Side-chain substitutions in a minibinder against a Flavobacterium DUF4468 protein

The site on the DUF4468 domain-containing protein from Flavobacterium posed a problem of mixed chemistry. Aromatic and aliphatic side chains lay among acidic and basic ones, so a binder had to cover nonpolar surface while accommodating groups that are costly to remove from water. All structures and binding effects described here were predicted by computation, and none was measured in a laboratory.

Target sequence: MKNLIPLCCFFLSISAFSQSSESMKVASKKFYEANYLMDFEGIVSLLHPETVKSIGKDLMLEKLDKYYGNDEYRLREQLETLPFQYGVIKKIEGKSFCVITFRNPLRYFFETKLTTETSAEKATWLKQITKSKDVTFEPKRNSFNVRRTTTYVAVIDETTNNEWKFFNLDDANQLASFQAIFSESIKKQLGL

Starting design, a helical minibinder of 85 residues: MSAEEIAEAEERADELREFLLKLIAKLEKSKDPEKREKYEEIIQKVEEALGLYMRIIRRPSKGYESMRDILSEEFEELKEEVRKQ

Computed backbone of the complex, before any changes:
């Protein structure tokens, strides 16, 4: 075969495309793992830089700690091997975005023993705050199994040093940060 | 808590994170329903221990040494239970 130059260009194009998409998937799995492991330093390292800058690292660590536990309950993500649903990588205003969704298995452990009546009240509350009908009480562990749709947004922009950085839109602080940083036009184009 | 105790708690939390990732890989490869249930039970215990270390790292308290001794003993037992599987 005498067309080595076209073949080399073809392999470089495939590698660049594959590496870009693969790098996003690898990064998103790392972000999920950091959340599952409550590795708050790891989470902060993968958050969008403007989120960390605007909130401050120490306060962000405190907010993450409170997201995963308070006086009433502990929230624990349960590792799920079901595939993430990756949206198409979109370039909008010179920035790259990917919306990632998955059915996230969560467990809410309550700190005070629940009765039949109070467990029914908490189940209703959990359905409301997670927007999920998939809520099951496990009396032996004083906890609820909840499966909800979790949404991540992966971003590369001028602040991310050519690395994928993330928002977990289930977290009100990260959702508010996403909404403050990006325009309504961007949010509409992402279907958010 | 002293700086040394905080650093120790962080190291313990990292050990638990590493063990959790190994347990999840074992769970994913296991097809035996009874073995899968056992791995899930052990995972939940390790997750709780990790949460306790994380809480005391962020909100230091006087009970660290007692908590650490209890959790370390349980962790050794859980590692042995996994080895027997």
């Amino acid at each position: 075969m005498k067309n080595l130059i076209p073949l080399c260009c073809f392999f470089l194009s495939i590698s660049a495309f594959s590496q870009s998409s693969e790098s996003m998937k690898v990064a998103s799995k790392k972000f999920y793992e950091a959340n599952y492991l409550m590795d708050f330093e790891g989470i902060v390292s993968l958050l969008h830089p403007e989120t960390v800058k605007s909130i401050g690292k120490d306060l962000m660590l405190e907010k993450l700690d409170k997201y995963y536990g308070n006086d009433e309950y502990r929230l624990r993500e349960q590792l799920e091997t079901l595939p993430f649903q990756y949206g198409v990588i979109k370039k909008i205003e010179g920035k790259s975005f990917c919306v990632i969704t998955f059915r996230n298995p969560l467990r809410y452990f309550f700190e005070t023993k629940l009765t039949t009546e109070t467990s029914a009240e908490k189940a209703t509350w959990l359905k409301q705050i997670t927007k999920s009908k998939d809520v099951t009480f496990e009396p032996k562990r004083n906890s609820f199994n909840v499966r909800r749709t979790t949404t991540y947004v992966a971003v590369i922009d001028e602040t991310t040093n050519n690395e994928w950085k993330f928002f977990n839109l289930d977290d009100a602080n990260q959702l508010a940060s996403f909404q403050a940083i990006f325009s309504e036009s961007i949010k509409k184009q992402l279907g958010l | 808590m002293s700086a040394e105790e905080i650093a120790e708690a962080e190291e313990r939390a990292d050990e638990l994170r590493e063990f959790l990732l190994k347990l999840i890989a074992k769970l994913e490869k296991s097809k035996d329903p009874e073995k899968r249930e056992k791995y899930e039970e052990i995972i939940q215990k390790v997750e709780e221990a990790l949460g306790l270390y994380m809480r005391i790292i962020r909100r230091p308290s006087k009970g660290y040494e007692s908590m650490r001794d209890i959790l370390s003993e349980e962790f050794e037992e859980l590692k042995e239970e996994v080895r027997k599987q």

Each mutant carried one substitution in the best design so far and was compared with that design. A substitution was carried forward only if the mutant ranked higher.

Methionine in place of Leu20, in the binder's first helix, ranked lower. Leucine had rested against target Leu37, and methionine reached both Leu37 and Tyr36. The wider contact did not explain the result, although ordering a more flexible side chain may have carried a cost.

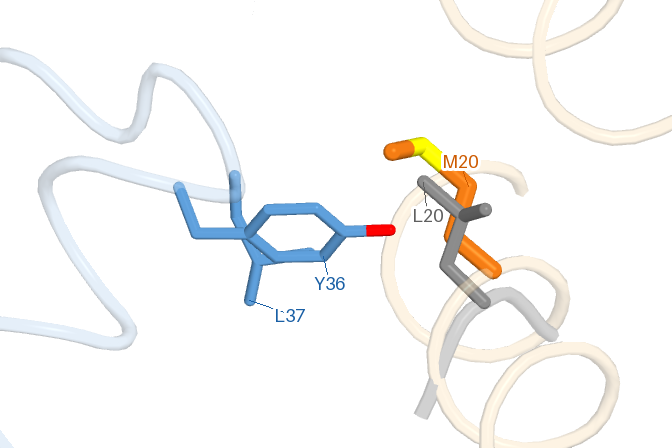
Methionine in place of Leu20 near target Tyr36 and Leu37, with the old side chain gray, the new one orange and target residues blue. These views use one predicted model apiece and draw its polar contacts as dashes; the text counts only contacts that most of the models share.

Tyrosine in place of Glu47, in the second helix, was disfavored by the calculation. Glutamate had lain against target Tyr36 and hydrogen-bonded to it. Tyrosine bonded to the backbone of target Tyr36 and Glu77 and also touched Met38 and Arg76, while binder Gln44 gained a hydrogen bond to target Gln78. These additions apparently did not make up for the original carboxylate interaction.

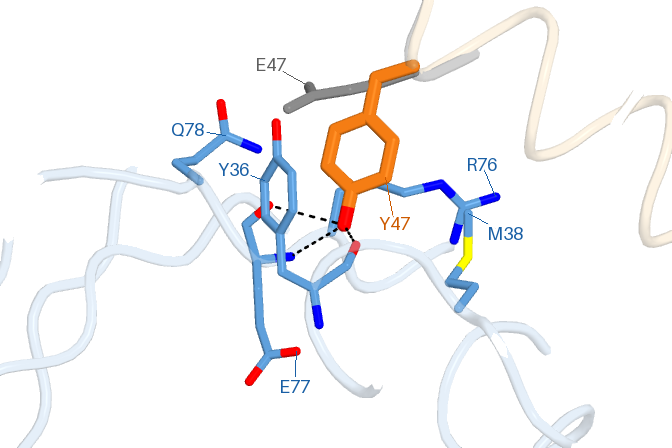
Tyrosine in place of Glu47, with target Tyr36, Met38, Arg76, Glu77 and Gln78.

With leucine in place of Arg17, in the first helix, the mutant was expected to be a far weaker binder. Arginine had hydrogen-bonded to the backbone of target Leu37 and Met38 and leaned against Leu37 and Asp39. A leucine side chain cannot donate such bonds, which may be why the mutant could not be placed reliably on the target.

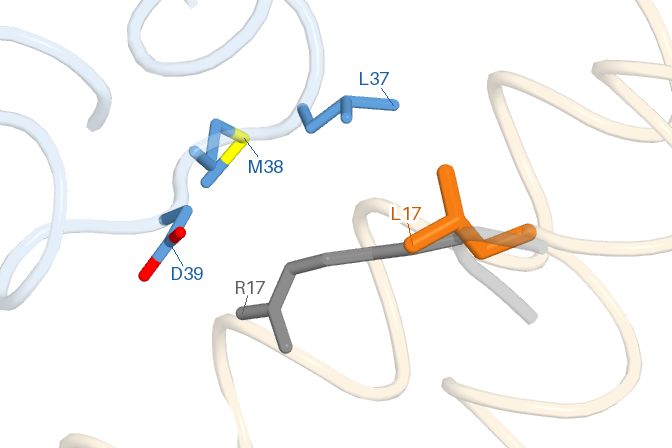
Leucine in place of Arg17, with target Leu37, Met38 and Asp39.

Glutamine in place of Glu48, in the second helix, left the ranking about the same. The salt bridge to target Arg74 disappeared and the neutral amide found no lasting partner. A new salt bridge between binder Arg58 and target Asp65 may have compensated. Glu48 was retained.

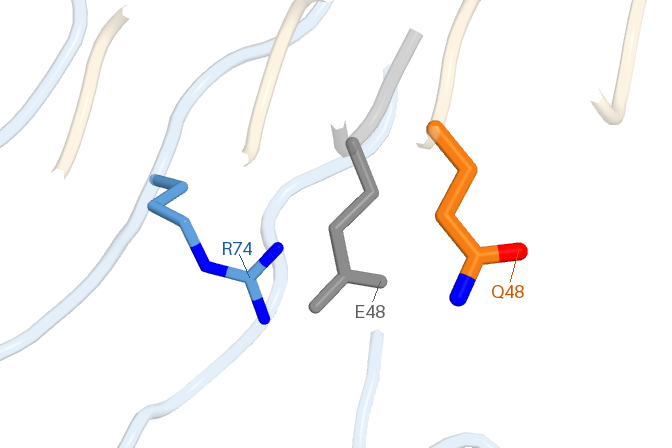
Glutamine in place of Glu48, with target Arg74.

The calculation strongly disfavored phenylalanine in place of Glu47. Whereas glutamate had bonded to target Tyr36, this mutant had no dependable binding geometry. Phenylalanine lacks the hydroxyl of the less damaging tyrosine, suggesting that hydrogen bonding mattered at this position.

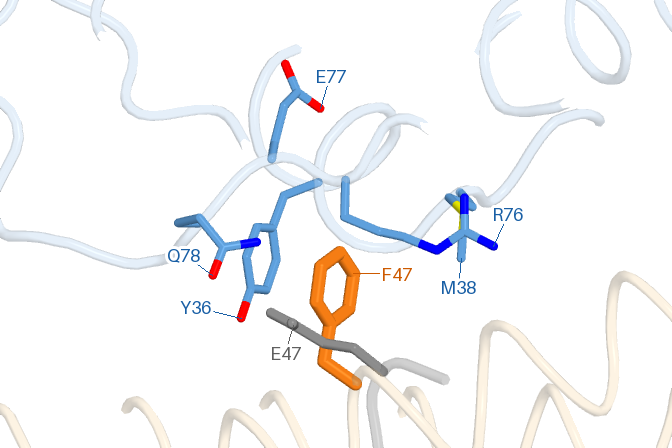
Phenylalanine in place of Glu47, with target Tyr36, Met38, Arg76, Glu77 and Gln78.

Asparagine in place of Glu28, in the first helix, ranked higher. Glutamate had only grazed Thr81, in a target loop, whereas asparagine formed a hydrogen bond with it. The shorter, neutral amide, able both to donate and to accept, probably suited the threonine better. This mutant became the best design so far.

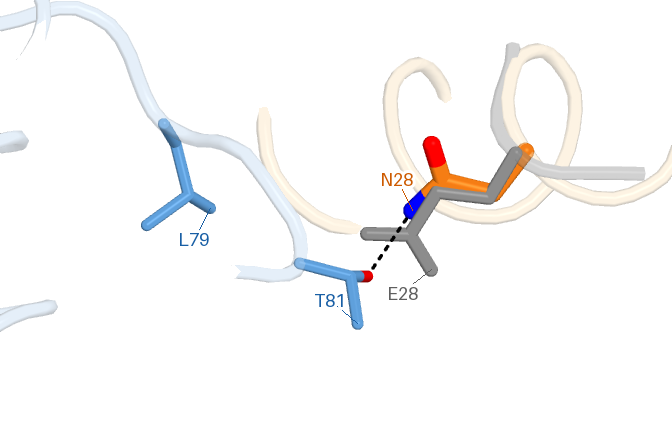
Asparagine in place of Glu28, with target Leu79 and Thr81.

Tyrosine in place of Arg59, in the loop after the second helix, was expected to give a weaker binder. Arginine had formed a salt bridge with target Asp65, but the uncharged ring made no persistent contact. Binder Leu50 also lost touch with target Leu37, and binder Arg58 with target Leu61, so the charge pair may have steadied the surrounding packing.

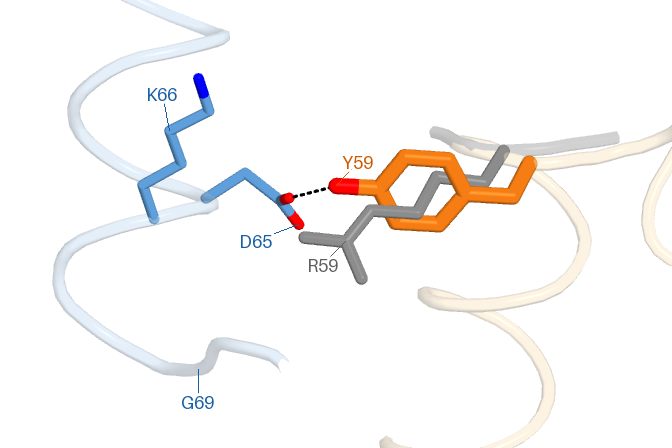
Tyrosine in place of Arg59, with target Asp65, Lys66 and Gly69.

The mutant with aspartate in place of Glu47 ranked far lower. Aspartate lay against target Arg76 and gave up both the hydrogen bond and the packing with Tyr36, while binder Gln44 lost its bond to target Arg141. Because the charge was preserved in a side chain one methylene shorter, reach appeared to matter as well as polarity.

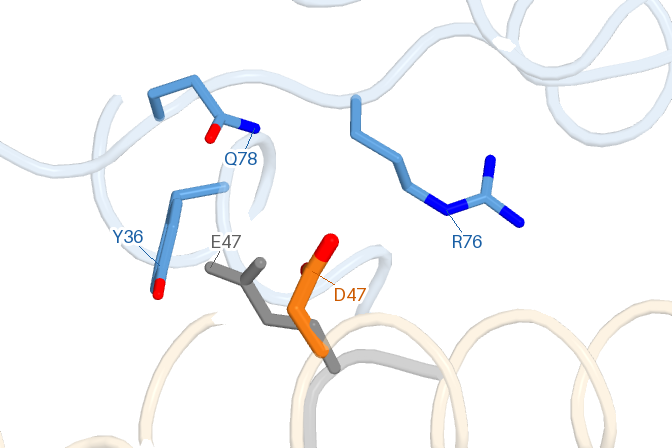
Aspartate in place of Glu47, with target Tyr36, Arg76 and Gln78.

Isoleucine in place of Leu20 was disfavored. In the best design so far, leucine touched target Tyr36 as well as Leu37, and isoleucine did likewise, but the hydrogen bond from binder Gln44 to target Arg141 was lost. Branching nearer the backbone may have shifted the fit. Together with the methionine result, this suggested a preference for leucine's particular shape.

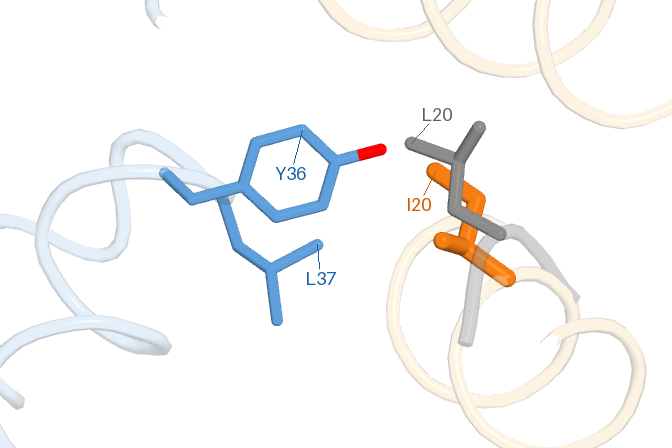
Isoleucine in place of Leu20, with target Tyr36 and Leu37.

Tyrosine in place of Arg17 ranked far lower. Arginine's bonds to the backbone of target Leu37 and Met38 gave way to a complex too uncertain to interpret. Neither leucine nor a hydroxyl-bearing ring had stood in for arginine, which pointed to a need for its long reach and guanidinium donors.

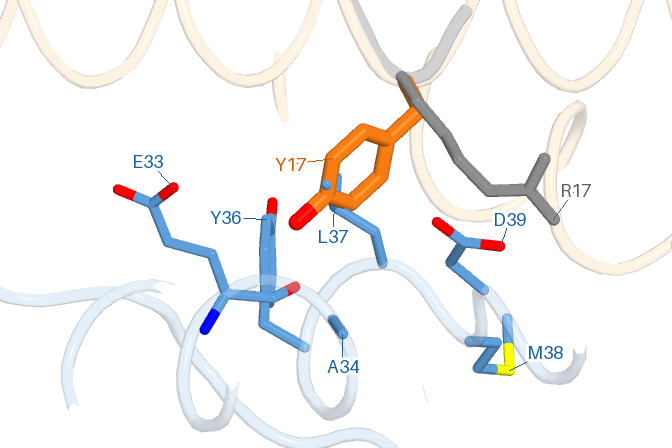
Tyrosine in place of Arg17, superimposed on the earlier design's pose, with target Glu33, Ala34, Tyr36, Leu37, Met38 and Asp39.

Phenylalanine in place of Gln44, in the second helix, was favored by the calculation. Glutamine's hydrogen bond to target Arg141 was exchanged for packing against Phe109 and Arg141, and binder Arg59 gained a bond to the backbone of target Gly69. An aromatic ring can sit well against both another ring and a guanidinium group, which plausibly explained the gain. Phe44 joined Asn28 in the best design so far.

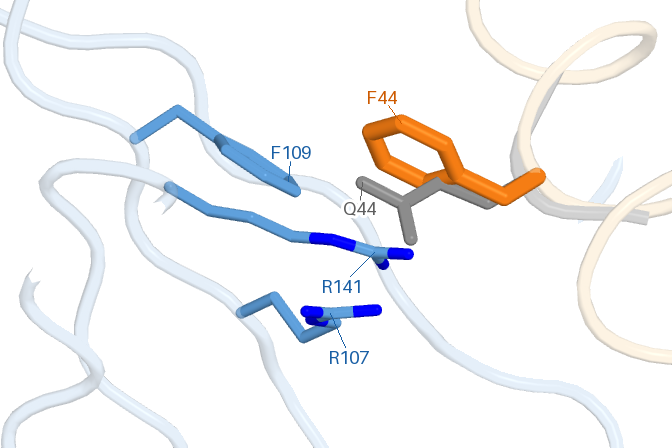
Phenylalanine in place of Gln44, with target Arg107, Phe109 and Arg141.

Valine in place of Ile43, also in the second helix, was neither favored nor disfavored. Both side chains merely brushed target Tyr36. Binder Leu20 lost its contact with target Leu37, and binder Arg55 its salt bridge with target Glu111, without evident penalty. Ile43 stayed.

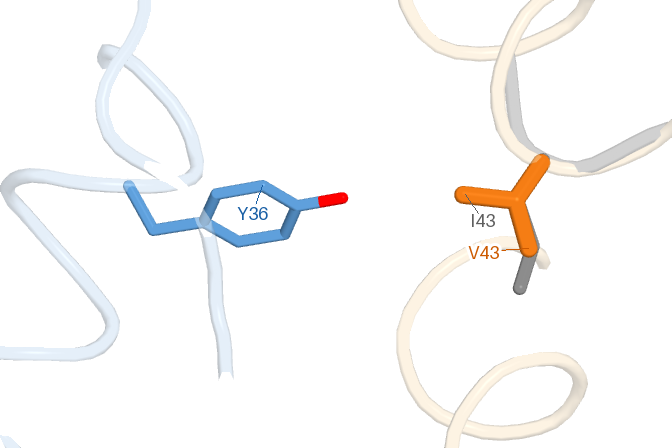
Valine in place of Ile43, with target Tyr36.

With leucine in place of Ile42, in the same helix, the mutant was expected to be a stronger binder. Neither residue made sustained contact with the target, so the interface offered no explanation, although leucine's greater helix propensity might have contributed. Leu42 was carried forward.

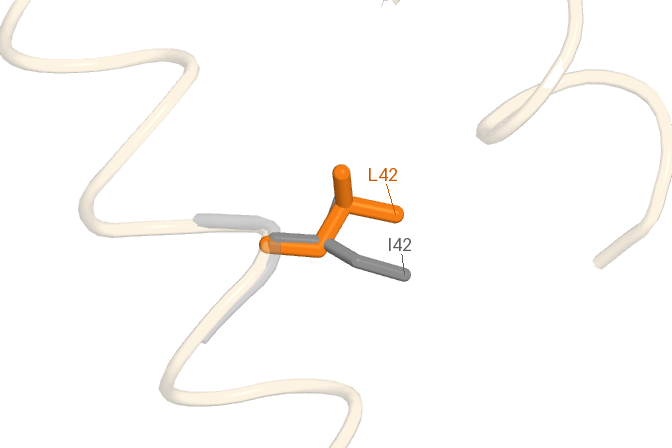
Leucine in place of Ile42, with no target residue near enough to be drawn.

Histidine in place of Ile24, in the first helix, ranked about level with the best design so far. It preserved isoleucine's packing against target Tyr36 and Leu79 and added a hydrogen bond to Tyr36. The cost of removing water from the polar ring may have canceled that gain, and Ile24 was kept.

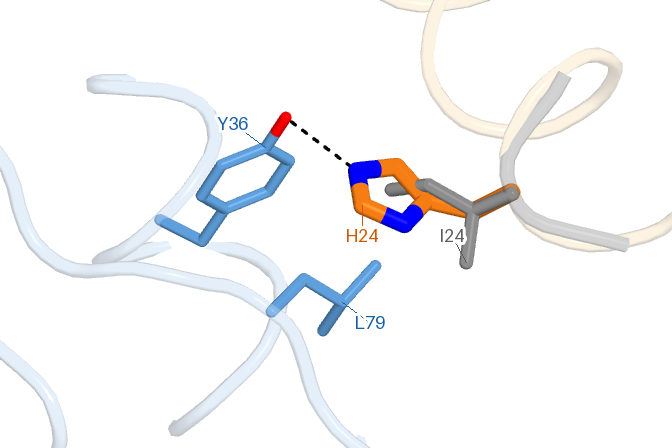
Histidine in place of Ile24, with target Tyr36 and Leu79.

Phenylalanine in place of Arg58, at the end of the second helix, made no appreciable difference to the ranking and was not adopted. Both residues lay against target Phe40, Leu61 and Asp65, suggesting that this position contributed more through packing than through charge.

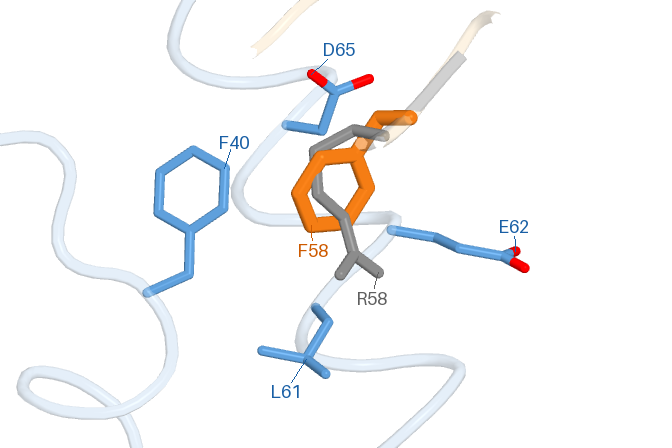
Phenylalanine in place of Arg58, with target Phe40, Leu61, Glu62 and Asp65.

The best design overall had asparagine in place of Glu28, leucine in place of Ile42 and phenylalanine in place of Gln44. It ranked far higher than the starting design, and its interface was predicted with confidence.

Final sequence: MSAEEIAEAEERADELREFLLKLIAKLNKSKDPEKREKYEELIFKVEEALGLYMRIIRRPSKGYESMRDILSEEFEELKEEVRKQ

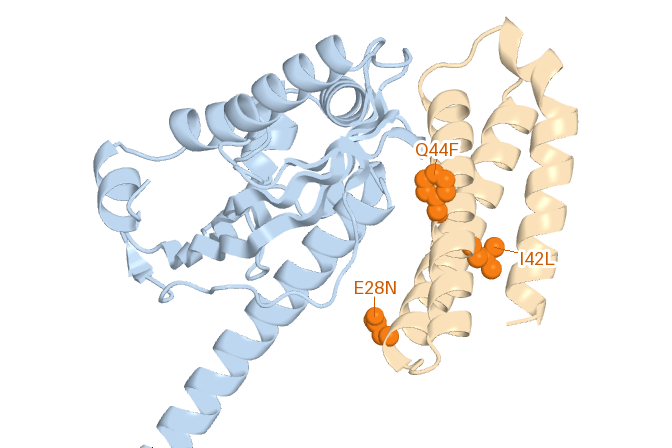
The whole final complex, with the target pale blue, the binder pale orange and the side chains that differ from the start as orange spheres.

The predictions favored a binder that surrounded target Tyr36, Leu37 and Met38 with nonpolar packing and well-placed hydrogen bonds. Binder Arg17 supplied long donors to the target backbone, and binder Glu47 a carboxylate that reached target Tyr36. Leucine was preferred at binder position 20, while Leu21, Ile24, Leu50 and Met54 extended the hydrophobic face, although of these only Ile24 was varied.

Around this center, the calculation favored an aromatic ring at binder position 44 against target Phe109 and Arg141, a short amide at 28 beside target Thr81, arginine at 59 opposite target Asp65, and leucine at 42, outside the contact surface. Binder Glu41, Glu48 and Arg55 formed salt bridges with target Arg141, Arg74 and Glu111, respectively, though Arg55 also lay near the like charge of target Arg74. Binder positions 24, 43, 48 and 58 each tolerated the one alternative tried. The predictions weighed most heavily against replacing Arg17 and against shortening Glu47 or making it nonpolar, and they also disfavored tyrosine at 47 or 59 and methionine or isoleucine at 20.